The target is a nonstructural protein from Microviridae sp.

Target sequence: MKHQVLSVYDSKAKAFAQPFFTANREIALRAFAAAVNDRELLVGKFPQDYTLYLLGEFDDELGGINMLPQPENLGLAANFKTE

Starting nanobody, numbered sequentially along the chain: QVQLVETGGGLVQPGGSLKLSCAASGSTFSRFIHGWYRQAPGKQRELVATMFFGSYIDSEDSVKGRFTISRDNAKNTVYLQMNSLKPEDTAVYYCNAIELKGFFPDYWGQGTQVTVSS

Modelled complex:
């Protein structure tokens, strides 16, 4: 299985969070959107500070990580707010 | 720290039913996105079903109408109801949870074997 490798960039800390893995992009996008629309979570409280990135994929049969040439910006958290 | 434990696997005849459980322990009040995956012998692990906020559910075509993901928030437990089982459903079934607290740490159970055989 090829896992998508993602991270959230925190512009205030100037750092990427610990990477996380999903089966596909749609799961990652829906997870991020759900978190952004939860007022109890950091990405929901400060949506202008957090950006979702796709970093690459992890192949769990080969044990290899295939990194993108550069992180792919999947969107600023503020863009996922539904108000 | 969140731990996931699957139960409810076993041997069942074709056309039979099983209900898998995935109990989470550790932190219980964070929101989670849940998924069920399976891995047949010699095959890659594949997504079976996902549950999102607002009770949005997405399932793979091969199990649509036969498998149902559900959740009991009070027990912090996710279920997979499997009906009309076929030999092709034979696999180790894994639950996965993505915690929406922090930056999306994910958790995997150890798996439970489901065998569909005459």
């Amino acid at each position: 299985m090829k896992h998508q490798v993602l991270s959230v960039y925190d512009s205030k800390a100037k750092a990427f969070a610990q990477p996380f893995f999903t089966a596909n992009r749609e799961i990652a996008l829906r997870a991020f959107a759900a978190a952004v629309n939860d007022r109890e979570l950091l990405v929901g409280k400060f949506p202008q500070d957090y950006t979702l990135y796709l970093l690459g994929e992890f192949d769990d049969e080969l044990g290899g990580i295939n990194m993108l040439p550069q992180p792919e910006n999947l969107g600023l958290a503020a863009n996922f707010k539904t108000e | 720290q969140v731990q996931l434990v699957e139960t409810g696997g076993g041997l069942v005849q074709p056309g039979g039913s099983l209900k898998l459980s995935c109990a989470a322990s550790g932190s219980t009040f964070s929101r989670f996105i849940h998924g069920w995956y399976r891995q047949a012998p010699g095959k890659q692990r594949e997504l079976v079903a996902t549950m999102f906020f607002g009770s949005y559910i997405d399932s793979e075509d091969s199990v649509k109408g036969r498998f149902t993901i559900s959740r009991d928030n009070a027990k912090n437990t996710v279920y997979l109801q499997m009906n009309s089982l076929k030999p092709e459903d034979t696999a180790v079934y894994y639950c996965n949870a993505i915690e929406l607290k922090g930056f999306f740490p994910d958790y995997w159970g150890q798996g439970t074997q489901v065998t569909v055989s005459s």

All structures and binding effects described here are model predictions, and experiments might show something different.

## Mutant 1: F104W

The swap F104W, in the binder's CDR3, ranks worse than the starting design, which remains the reference. Tryptophan enlarges the aromatic side chain, but neither design can be placed reliably on the target, so contacts cannot explain the drop.

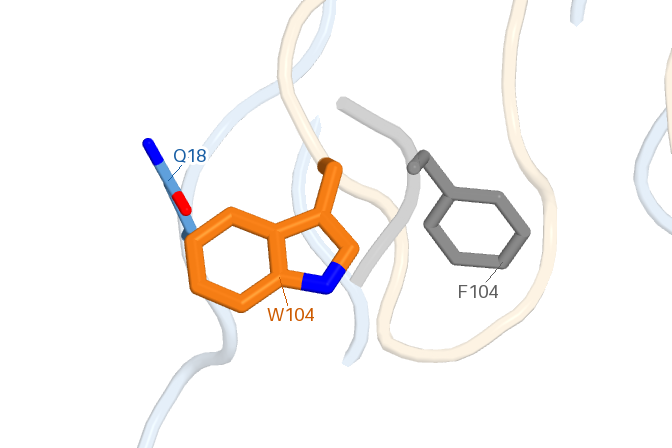
F104W near target Q18, with the starting binder laid onto the mutant's pose, the old side chain in gray, the new in orange and the target in blue. The close-ups each come from a single predicted structure, whose polar contacts are dashed; the description keeps to bonds found in a majority of the models.

## Mutant 2: R31Y/F103L/D106Q

Combining R31Y in CDR1 with F103L/D106Q in CDR3 leaves the ranking about the same. The swaps remove a positive charge, an aromatic ring at position 103 and a negative charge, and the binding mode stays uncertain. They are not kept.

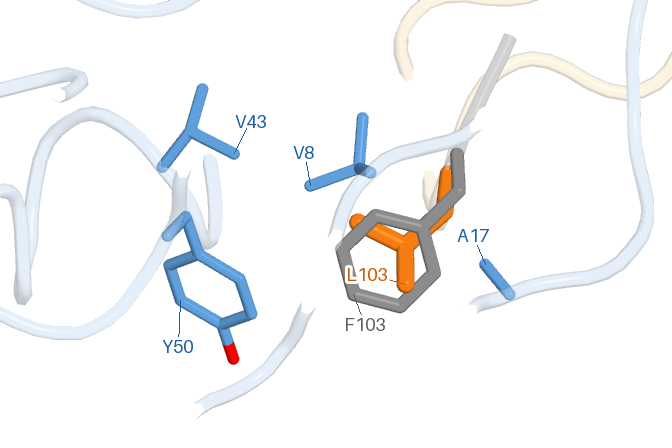
F103L beside target V8, A17, V43 and Y50.

## Mutant 3: K101R/G102R/D106Q

The CDR3 swaps K101R/G102R/D106Q are predicted to strengthen binding greatly, and this mutant becomes the reference. The binder now adopts a well-defined pose. Its R101 lies against target L41, Q106 grazes target F21 and T22, and R102 has no lasting partner on the target. Replacing glycine may stiffen the loop, and the added positive charge may suit a site that includes target D38 and E40, but no single swap can be credited.

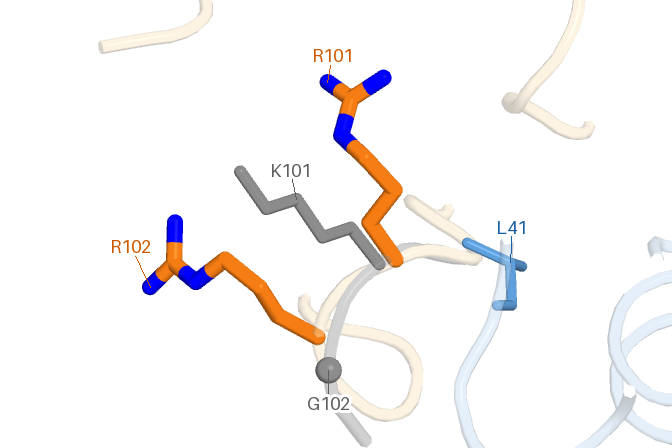
K101R/G102R with target L41.

## Mutant 4: F52I/F103S/F104L

F52I/F103S/F104L ranks far worse and is discarded. In the reference, binder F52 in CDR2 rests on target helix residues I27 and R30. Binder F103 meets target V8, A17 and Y50, while F104 sits among target V8, F20, A31, F32 and A35. With smaller side chains the pose becomes uncertain, probably because much of this nonpolar contact is lost, though the swaps' effects cannot be separated.

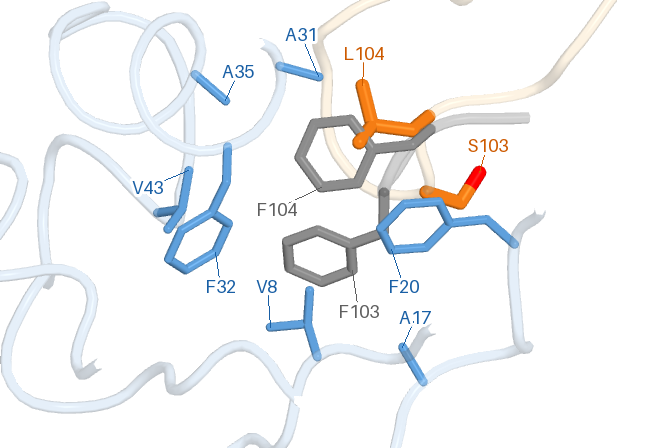
F103S/F104L laid onto the reference pose, with target V8, A17, F20, A31, F32, A35 and V43.

## Mutant 5: F104Q

On its own, F104Q is expected to hurt badly. The binder's phenylalanine occupies a hydrophobic pocket between the target's strands (V8, F20) and helix (A31, F32, A35). With glutamine, no dependable pose remains. A polar amide is probably costly to bury among these side chains, which offer it no hydrogen bonds, and F104 stays.

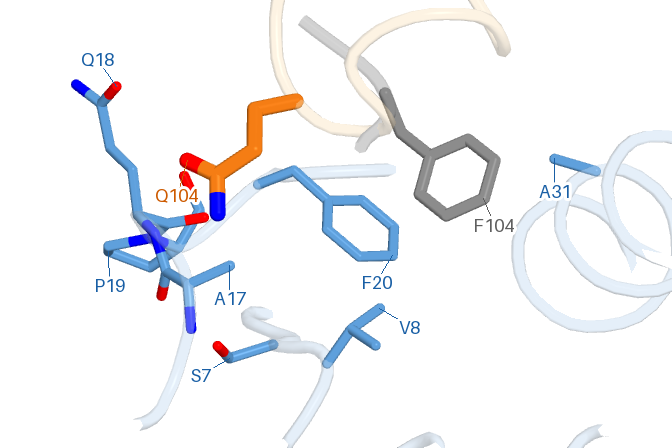
F104Q laid onto the reference pose, near target residues including V8, F20 and A31.

## Mutant 6: Y56S

Y56S, in CDR2, ranks better and is carried forward. The binder's tyrosine leans against target R30, whereas serine forms a hydrogen bond with it. A short side chain with a well-placed hydroxyl appears to suit this charged helix residue more than a bulky ring does.

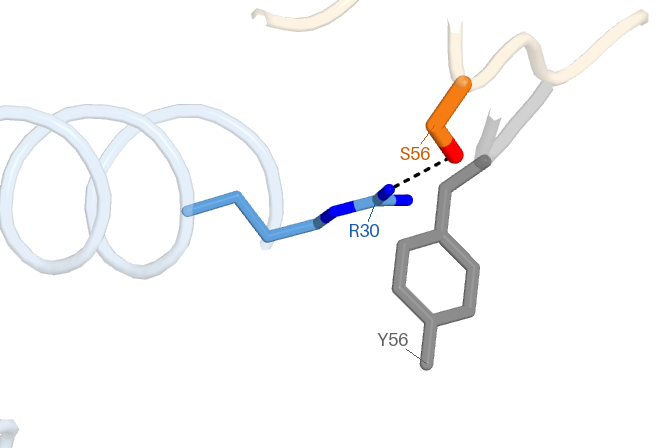
Y56S next to target R30.

## Mutant 7: R31H/R101L/Q106K

R31H/R101L/Q106K is predicted to weaken binding sharply, so the reference stands. Binder R31 forms salt bridges with target loop residues D38 and E40 and, like R101, touches target L41. Binder Q106 only brushes target F21 and T22. The mutant has no settled placement. Histidine is shorter than arginine and mostly neutral, so lost salt bridges are a plausible cause, although the other swaps may contribute.

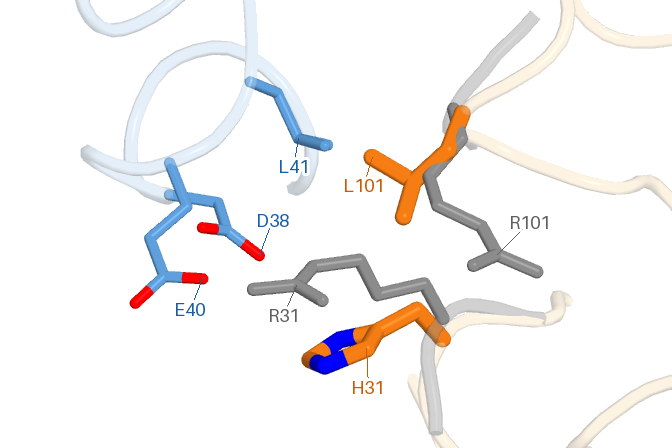
R31H/R101L laid onto the reference pose, with target D38, E40 and L41.

## Mutant 8: L100N

With L100N in CDR3, the design ranks far worse and is dropped. Leucine covers A31, A34 and A35 on the target helix. Asparagine still reaches A34 and A35 and adds a hydrogen bond to the A35 backbone. Elsewhere, however, binder R31 and R101 lose target L41, and S56 loses its bond to target R30. The new hydrogen bond apparently cannot repay the loss of a nonpolar fit and the wider loosening.

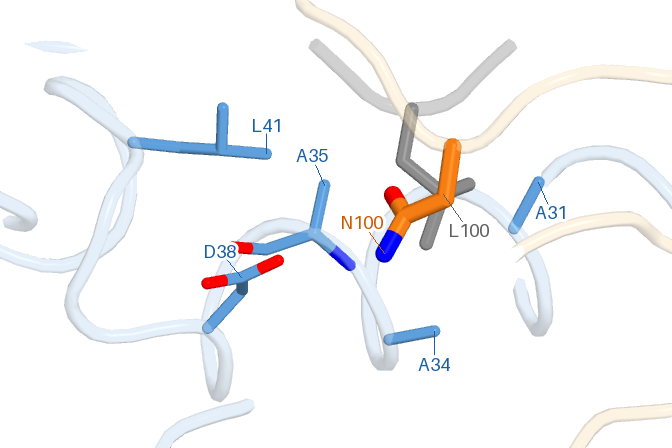
L100N with target A31, A34, A35, D38 and L41.

## Mutant 9: F103L

F103L is expected to make little difference and is not adopted. Phenylalanine contacts target V8, A17, V43 and Y50, while leucine retains only V8 and V43. The neighbouring binder F104 also loses target V8. A smaller hydrophobic side chain seems sufficient at position 103, despite the reduced contact.

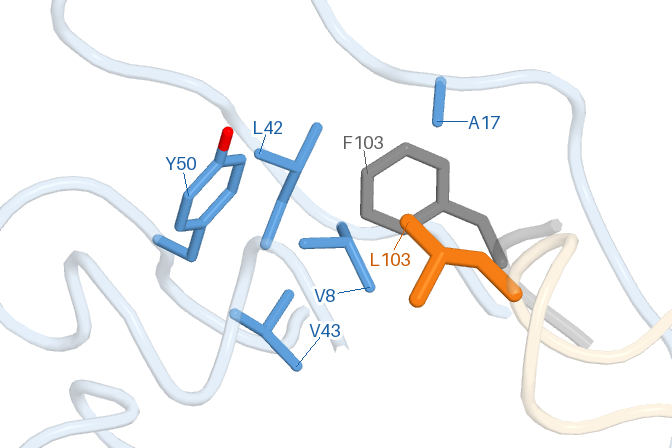
F103L among target V8, A17, L42, V43 and Y50.

## Mutant 10: R31Y

The single swap R31Y is predicted to weaken binding greatly, and arginine is retained. Tyrosine lies against target D38 but gives up the salt bridges to D38 and E40 and the contact with L41. Binder L100 also loses target A35. This acidic loop appears to need a positive partner, which a neutral ring cannot supply.

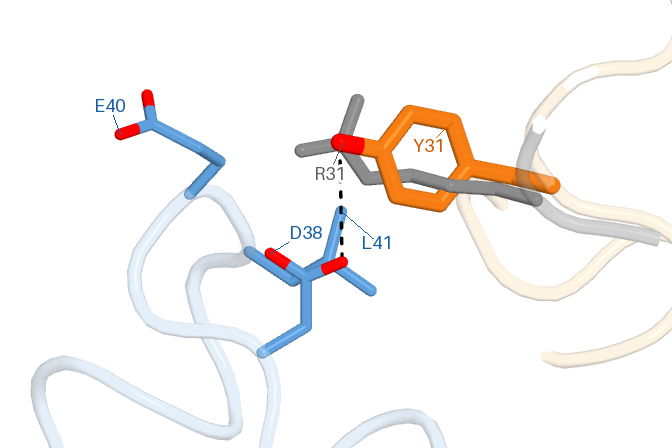
R31Y facing target D38, E40 and L41.

## Mutant 11: I98E/F103P/F104V

I98E/F103P/F104V ranks far worse and is set aside. Binder I98 only skims target T22 and I27, whereas F103 and F104 fill the hydrophobic region around target V8. The mutant removes both rings, adds a negative charge and constrains the CDR3 backbone with proline. Any of these could explain why its pose is no longer well defined.

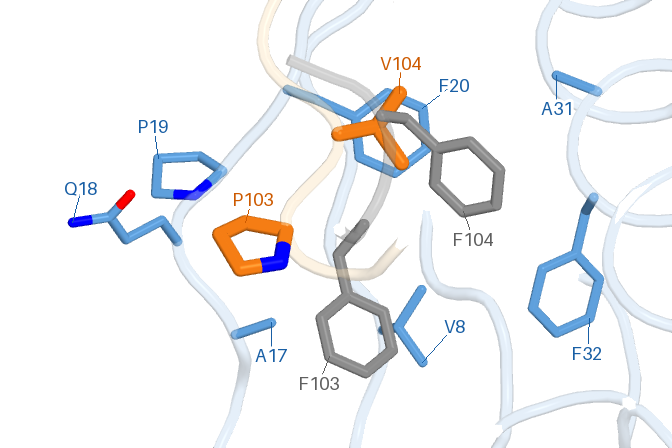
F103P/F104V laid onto the reference pose, near target residues including V8, A17, F20, A31 and F32.

## Mutant 12: F53I

F53I, in CDR2, is expected to help and joins the reference. Phenylalanine makes only glancing contact with target A34, while isoleucine settles against it. The compact, branched side chain probably fits more closely to the helix surface at this small alanine.

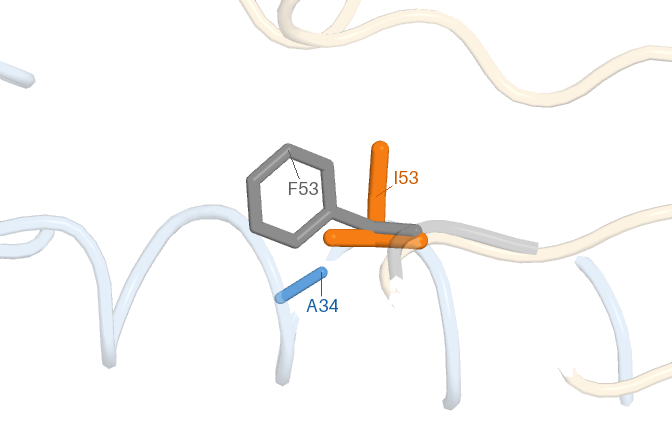
F53I beside target A34.

## Mutant 13: R31Y

Repeated with I53 in place, R31Y again ranks far worse and is rejected. Arginine lies along target D38, E40 and L41 and pairs with both acids, but tyrosine reaches only D38. This time binder F104 also loses target V8. The repeated penalty supports the inference that charge pairing matters here.

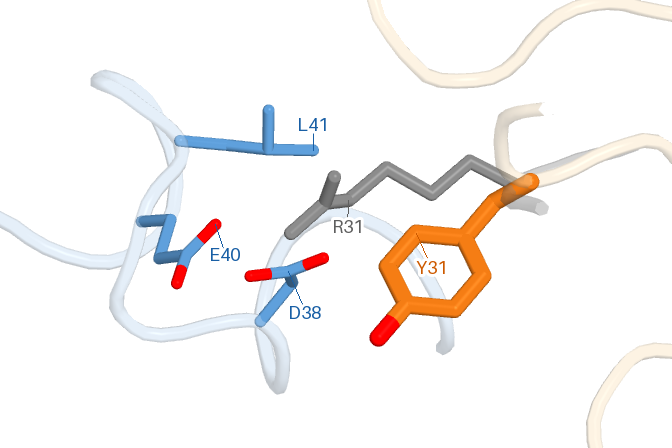
R31Y with target D38, E40 and L41.

## Mutant 14: F103L

On the current reference, F103L leaves predicted binding about unchanged, and phenylalanine stays. As before, leucine keeps target V8 and V43 but not A17 or Y50, and binder F104 parts from target V8. Those particular contacts therefore seem dispensable.

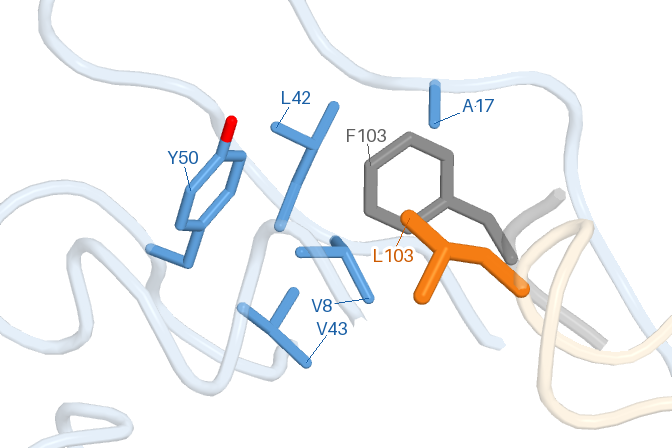
F103L near target V8, A17, L42, V43 and Y50.

## Mutant 15: L100G

L100G is expected to hurt severely and is not kept. Leucine presses on target A34 and A35, whereas glycine scarcely reaches A35 and L41. Binder R31 loses its close packing with target E40 and L41, and F104 loses target V8. Together with L100N, this suggests that nonpolar bulk at position 100 both covers the helix and supports neighbouring contacts.

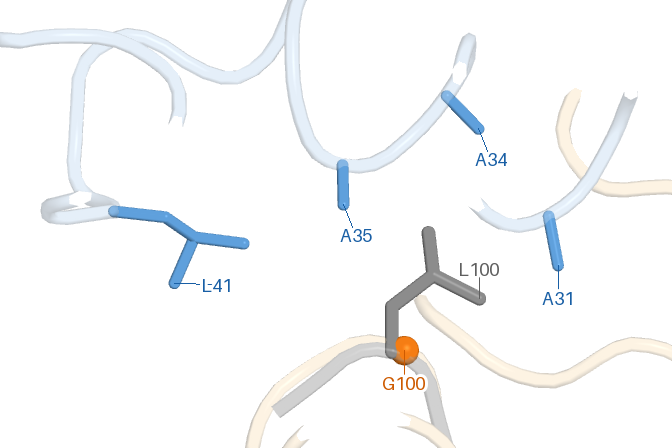
L100G with target A31, A34, A35 and L41.

## Mutant 16: R31Y/I57T/F103L

R31Y/I57T/F103L ranks worse, leaving the reference in place. Binder Y31 lacks the salt bridges and only grazes target D38, L103 retains just target V43, and position 57 in CDR2 has no stable contact before or after. Binder L100 loses target A35, and F104 loses target V8. Meanwhile, binder T50 gains contact with target I27, and R101 forms a salt bridge with target D38. That substitute charge pair may be why the penalty is milder than for R31Y alone.

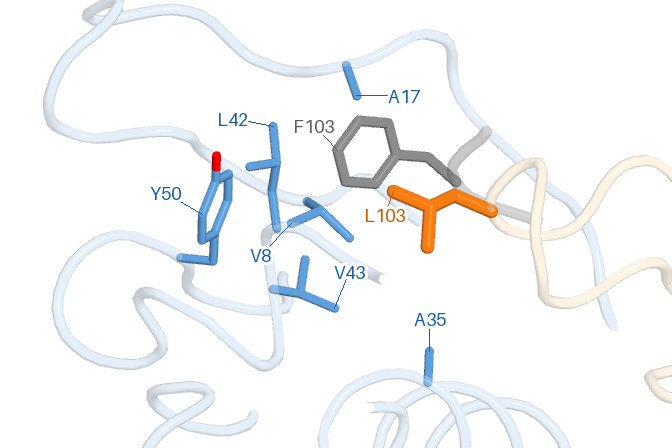
F103L with target V8, A17, A35, L42, V43 and Y50.

## Mutant 17: I57T

Alone, I57T ranks about level with the reference and is not carried forward. Neither isoleucine nor the more polar threonine engages the target consistently. Binder T50 again gains contact with target I27, with no evident benefit.

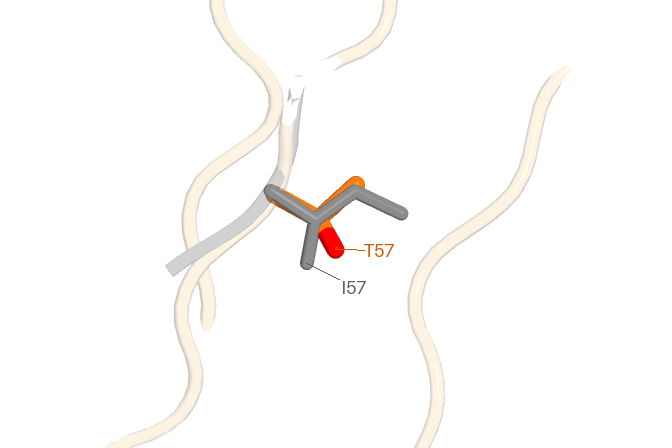
I57T, with no target residue close enough to be drawn.

## Mutant 18: D58T

D58T, in CDR2, is predicted to leave binding much as it is, so aspartate remains. Binder D58 lies close to the similarly charged target E26. Threonine removes that pairing and lightly touches target E26 and R30, while binder T50 gains target I27. The contacts do not explain why relieving the apparent repulsion brings no gain.

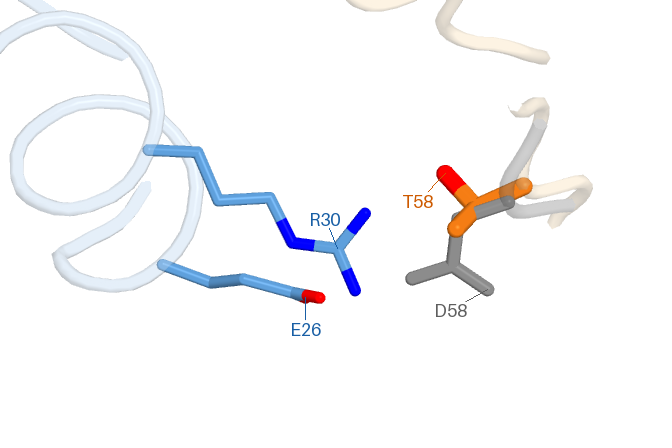
D58T near target E26 and R30.

## Final design

The best design carries F53I/Y56S/K101R/G102R/D106Q. It ranks far better than the start, and its interface is predicted with confidence.

Final sequence: QVQLVETGGGLVQPGGSLKLSCAASGSTFSRFIHGWYRQAPGKQRELVATMFIGSSIDSEDSVKGRFTISRDNAKNTVYLQMNSLKPEDTAVYYCNAIELRRFFPQYWGQGTQVTVSS

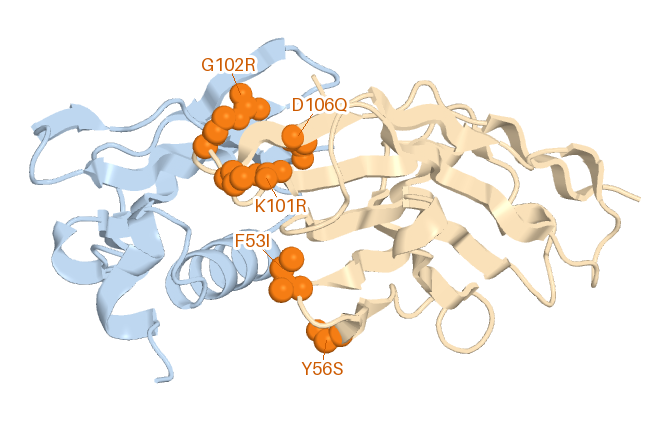
The final complex, with the target in pale blue, the binder in pale orange and side chains that differ from the start as orange spheres.

## What the predictions favor

The predictions favor a hydrophobic CDR3 set against the target's helix and strands. Phenylalanine is the preferred residue tried at binder position 104, in the pocket formed by target V8, F20, A31, F32 and A35. Leucine suits position 100, over target A34 and A35, while position 103 accepts either phenylalanine or leucine.

Beside this core, the predictions favor arginine at binder position 31 to pair with target D38 and E40. Binder R101, R102 and Q106 are supported as a group, with R101 lying on target L41. In CDR2, F52 covers target I27 and R30, a branched isoleucine at 53 fits target A34, and a small serine at 56 hydrogen-bonds to target R30.

Other modelled contacts are untested: binder I33 meets target A31, framework Y37 meets target M1 and A23, and framework Q44 touches target M1 and hydrogen-bonds to E61. Threonine at binder position 57 or 58 makes little predicted difference.

The changes to avoid in the binder are a polar residue at 104, a polar or absent side chain at 100, loss of the positive charge at 31, and combinations that strip the rings from both 103 and 104.